Client: What is the target?

Consultant: A DUF336-domain-containing protein from Saccharomycetales yeasts, possibly just one domain of it.

Client: And the site? These are the sequences.

Target: MGIDYELPVLNAQEEETIFPTFNADIAFDLGSCVRRLAQDHGPPVAIDITLASGQLMFHCSSKPGTNIDNQEWIKRKRATVLRFGRSSFYIGCKLRKDQRELEKAFFISEKEYCTHGGGLPIRVAGTEGVYAVLCVSGLRQDMDHELGIKAMKETIANIHL

Starting minibinder: SDKEELSEILQRILVRLHELDAEVRAAGGPGAKEIRKIIDKMADFVLKQLFKLAEDEDDDDRH

Consultant: The binder's two helices lie against the target's N-terminal stretch, the loop around H41 and the helix bearing M143 and E146, while its tail reaches W73 and H116. All structures and binding verdicts here are computed, not measured.

Client: Is the first step, L14Q with R62Y, harmful or helpful?

Consultant: Neither, by prediction, so the baseline stays. Binder Q14 only grazes target E146, which leucine rests against. Binder Y62 keeps arginine's contacts with target P43 and L139, trading G138 for R140.

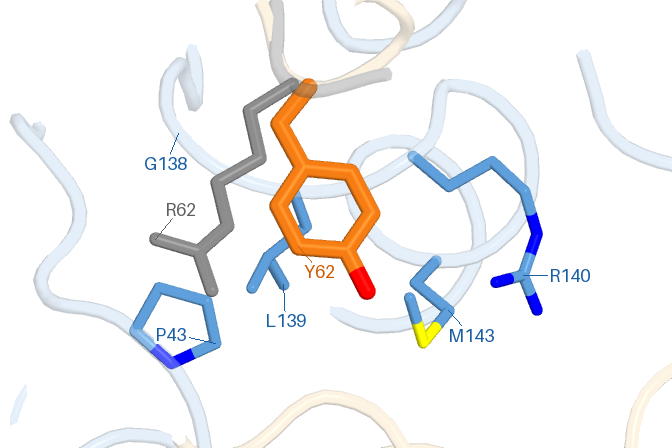
R62Y near target P43, L139 and R140, with the old side chain gray, the new orange and target residues blue. Only one of the repeated predictions is pictured each time, with dashes for its possible hydrogen bonds; the discussion ignores those that don't recur across predictions.

Client: Is complex formation favoured or disfavoured by H63V?

Consultant: Favoured, in the prediction, and it enters the baseline. Like histidine, valine touches target W73 and H116 and makes backbone hydrogen bonds to K77, S137 and L139, but it adds Q141. A compact nonpolar group probably fits this niche better.

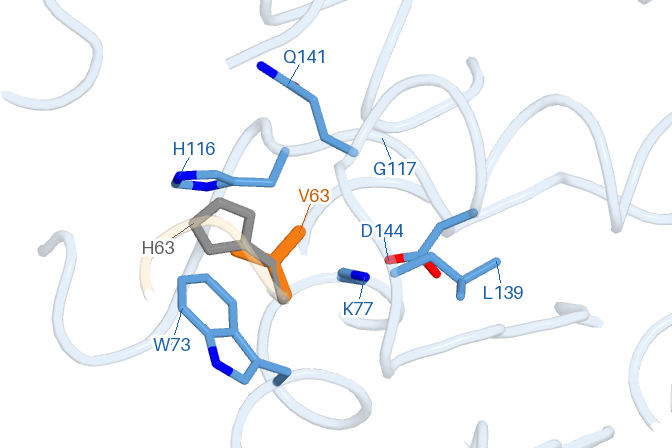
H63V among target W73, K77, H116 and Q141.

Client: Is the variant with V15W, H18L, R36A and K52N a stronger binder?

Consultant: No, it is predicted to be far weaker, and is dropped. The original residues touch target I3, Y5, V9, E16, H41 and E146. The variant has no reliable placement, so I can't describe new contacts or blame one substitution.

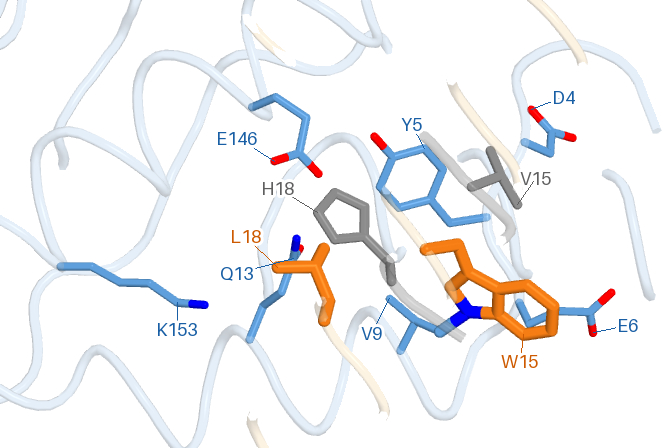
H18L and V15W near target Y5, V9 and E146.

Client: Does the F51L variant still hold onto the target as well?

Consultant: Yes, even better as modelled, so it is kept. Leucine gives up target L147 but retains H41, L139, M143 and the backbone hydrogen bond to G42. Binder A54 now meets target P43, suggesting the smaller side chain lets the helix settle.

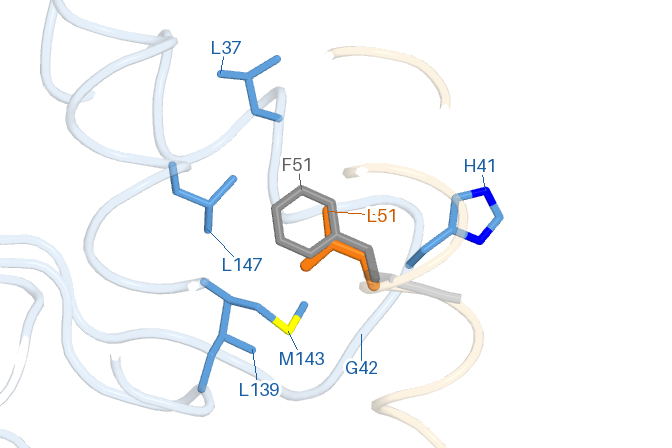
F51L among target H41, L139, M143 and L147.

Client: If we swap in E57M, does the binder hold on any differently?

Consultant: Not in the prediction, and the baseline stands. Glutamate's salt bridge with target R140 gives way to a glancing contact, so that charge pair seems dispensable.

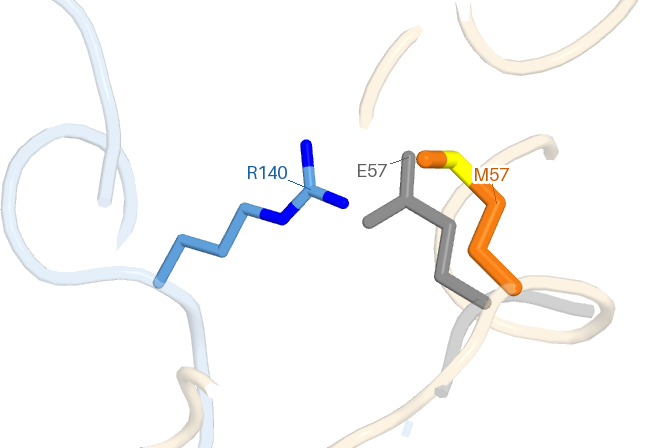
E57M beside target R140.

Client: Do E8D, A22M, E34R and E57M together improve complementarity?

Consultant: Yes, predicted binding improves, and all four join the baseline. Binder D8 sits more firmly against target I3 and takes over the R140 salt bridge. Binder M22 reaches target P8, V9 and A12, a nonpolar patch alanine misses. Binder R34 and M57 make no lasting contact. D8 and M22 are plausible contributors, but neither is tested alone.

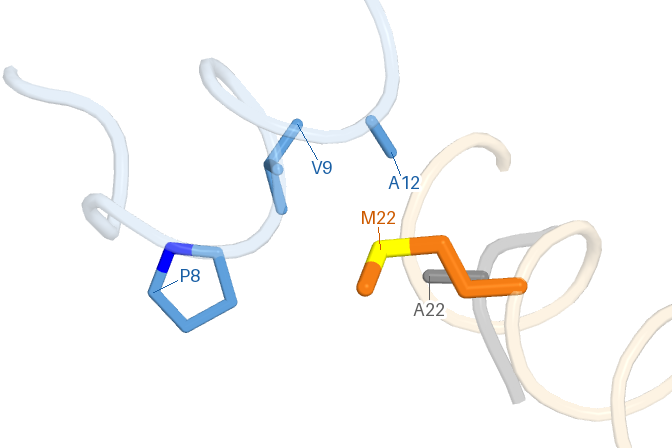
A22M beside target P8, V9 and A12.

Client: Is Q11E harmful or helpful?

Consultant: Neither, the prediction suggests, so glutamine stays. Both touch target I3 and D142 and hydrogen-bond to Y5. Glutamate brings a like charge near D142, apparently without net cost.

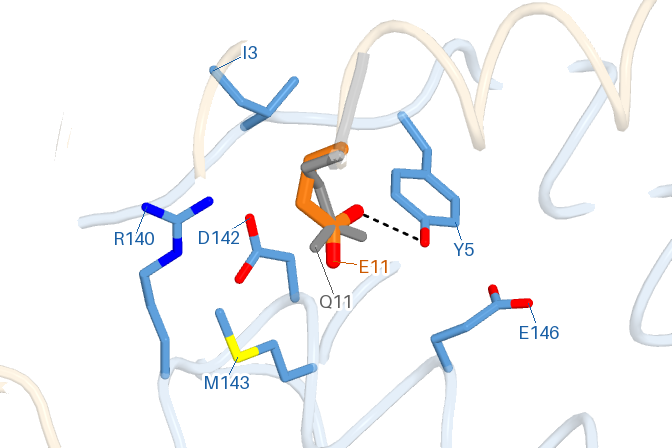
Q11E near target I3, Y5 and D142.

Client: Does R25K favour or disfavour complex formation?

Consultant: Predicted formation is unaffected, and arginine remains. Either positive side chain forms the salt bridge with target E16.

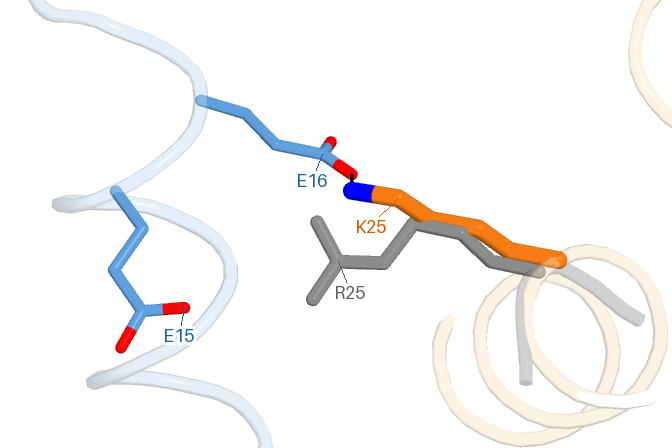
R25K beside target E15 and E16.

Client: Is the H18Y variant a stronger binder?

Consultant: No, it is computed to be weaker, and is set aside. Tyrosine keeps histidine's contacts with target V9 and E146, including the E146 hydrogen bond, but loses the one to Q13. That bond also vanishes harmlessly with Q11E, so the larger ring may be the problem.

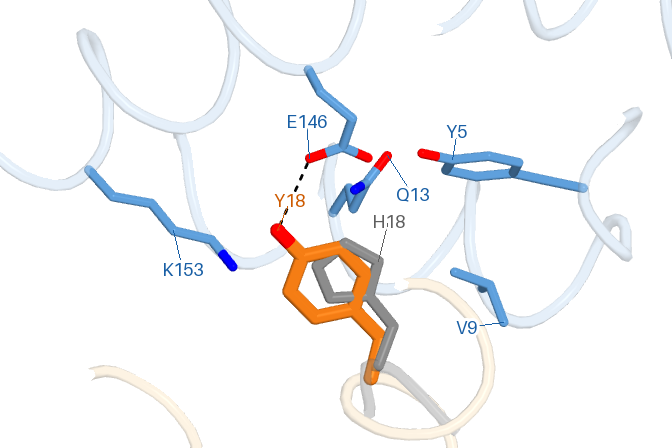
H18Y among target V9, Q13 and E146.

Client: With R25K and E55K, does the binder still hold on as well?

Consultant: Yes, just as well in the model, leaving the baseline unchanged. Binder K25 again pairs with target E16. Binder K55 merely brushes target G42 and P43, giving up glutamate's H41 contact and hydrogen bond to G42, which therefore look nonessential.

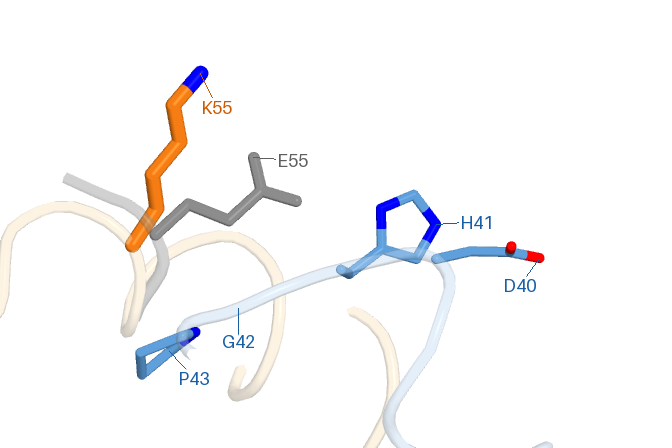
E55K beside target H41, G42 and P43.

Client: If we swap in V15I, is the hold any different?

Consultant: It is expected to be much the same, so this step isn't kept. Valine touches target Y5, and the larger isoleucine also reaches I3.

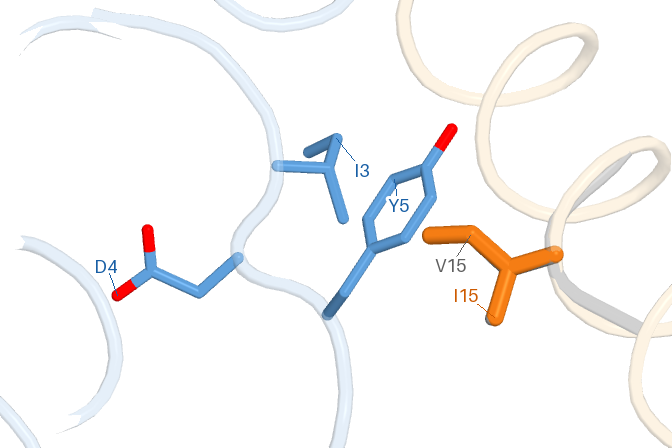
V15I beside target I3 and Y5.

Client: Does S7A improve complementarity?

Consultant: No, predicted binding is unchanged, as is the baseline. Serine skims target R140, while alanine skims both R140 and M143.

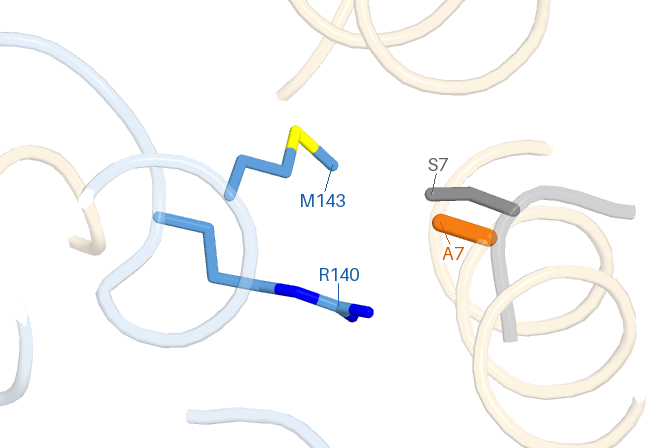
S7A near target R140 and M143.

Client: Is combining L14R, R36K, A54I and E55A harmful or helpful?

Consultant: Very harmful, by prediction, so all are discarded. Binder R14 gains a salt bridge with target E146, but K36 loses arginine's bridge to E16. Binder I54 adds target P43 to its M143 contact, while A55 loses H41 and the G42 hydrogen bond. Crowding or lost polar contacts could be responsible, but the effects can't be separated.

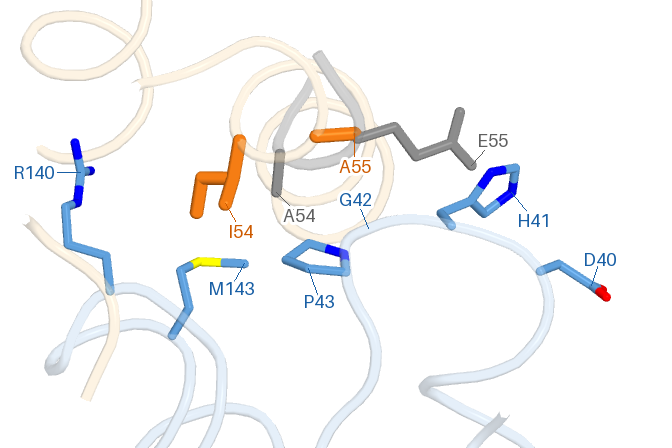
E55A and A54I near target H41, G42, P43 and M143.

Client: Is complex formation favoured or disfavoured by S7A with V15I?

Consultant: Favoured, as computed, and the pair enters the baseline, although each is neutral alone. Binder I15 again adds target I3 to Y5, A7 skims R140 and M143, and binder M57 now meets M143. Small gains may be adding up.

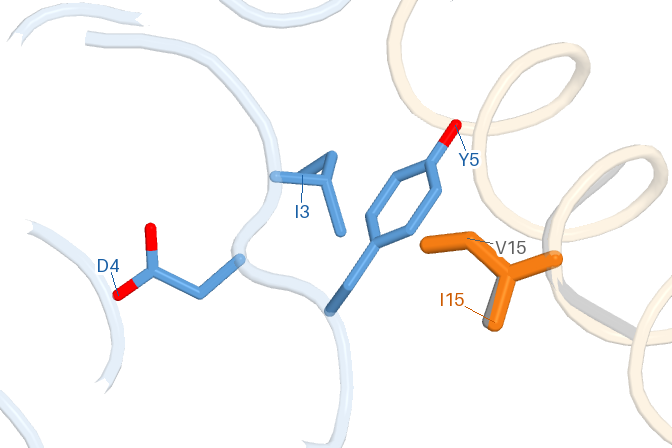
V15I near target I3, D4 and Y5.

Client: Is the L14Y variant a stronger binder?

Consultant: No, it is predicted to be much weaker, so leucine stays. Tyrosine still touches target E146, but binder H18 loses its hold on E146, and binder M22 leaves target P8. The bulky ring probably displaces its neighbours.

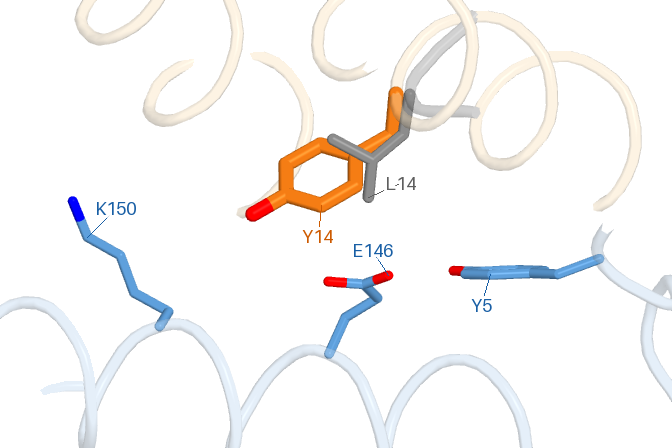
L14Y near target Y5, E146 and K150.

Client: With Q11W and V63N, does the binder still hold on as well?

Consultant: No, its modelled hold is far poorer, and neither is kept. Binder W11 spreads onto target M143 and E146 but loses the hydrogen bond to Y5. Binder N63 keeps valine's backbone bonds yet loses target M1 and Q141. Bulk at 11 or polarity at 63 could be the cause.

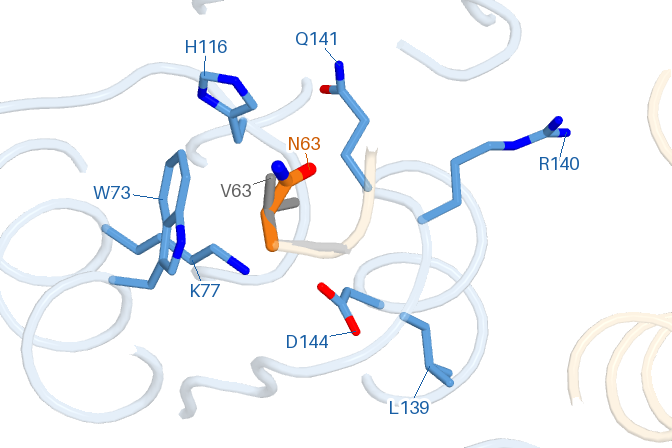
V63N among target W73, K77, H116 and Q141.

Client: Which design is best overall?

Consultant: The baseline carrying S7A, E8D, V15I, A22M, E34R, F51L, E57M and H63V. It is predicted to bind far better than the start, with a confidently modelled interface.

Final sequence: SDKEELADILQRILIRLHELDMEVRAAGGPGAKRIRKIIDKMADFVLKQLLKLAEDMDDDDRV

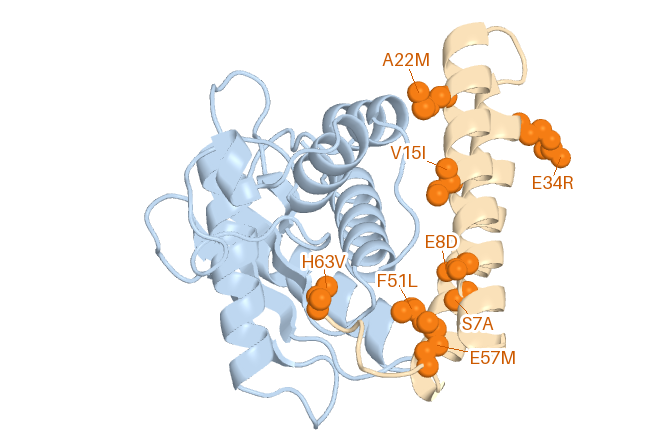
The final complex, with the target pale blue, the binder pale orange and side chains differing from the start as orange spheres.

Client: So what does this target want from a binder?

Consultant: The predictions favour moderately sized nonpolar side chains: binder L51 against target H41 and L139, and V63 by target W73 and H116, with the tail's backbone hydrogen bonds intact. Those have the clearest support. Binder I15 on target I3 and Y5, M22 on the P8 patch and D8 pairing with R140 are favoured only within combinations.

They also favour keeping binder L14 and H18 at target E146, a hydrogen-bonding residue at 11 for target Y5, and positive charges at 25 and 36 facing target E16. Binder positions 55 and 57 seem tolerant. Avoid tyrosine at 14 or 18, and be wary of tryptophan at 11 or 15, though those appear only alongside other substitutions.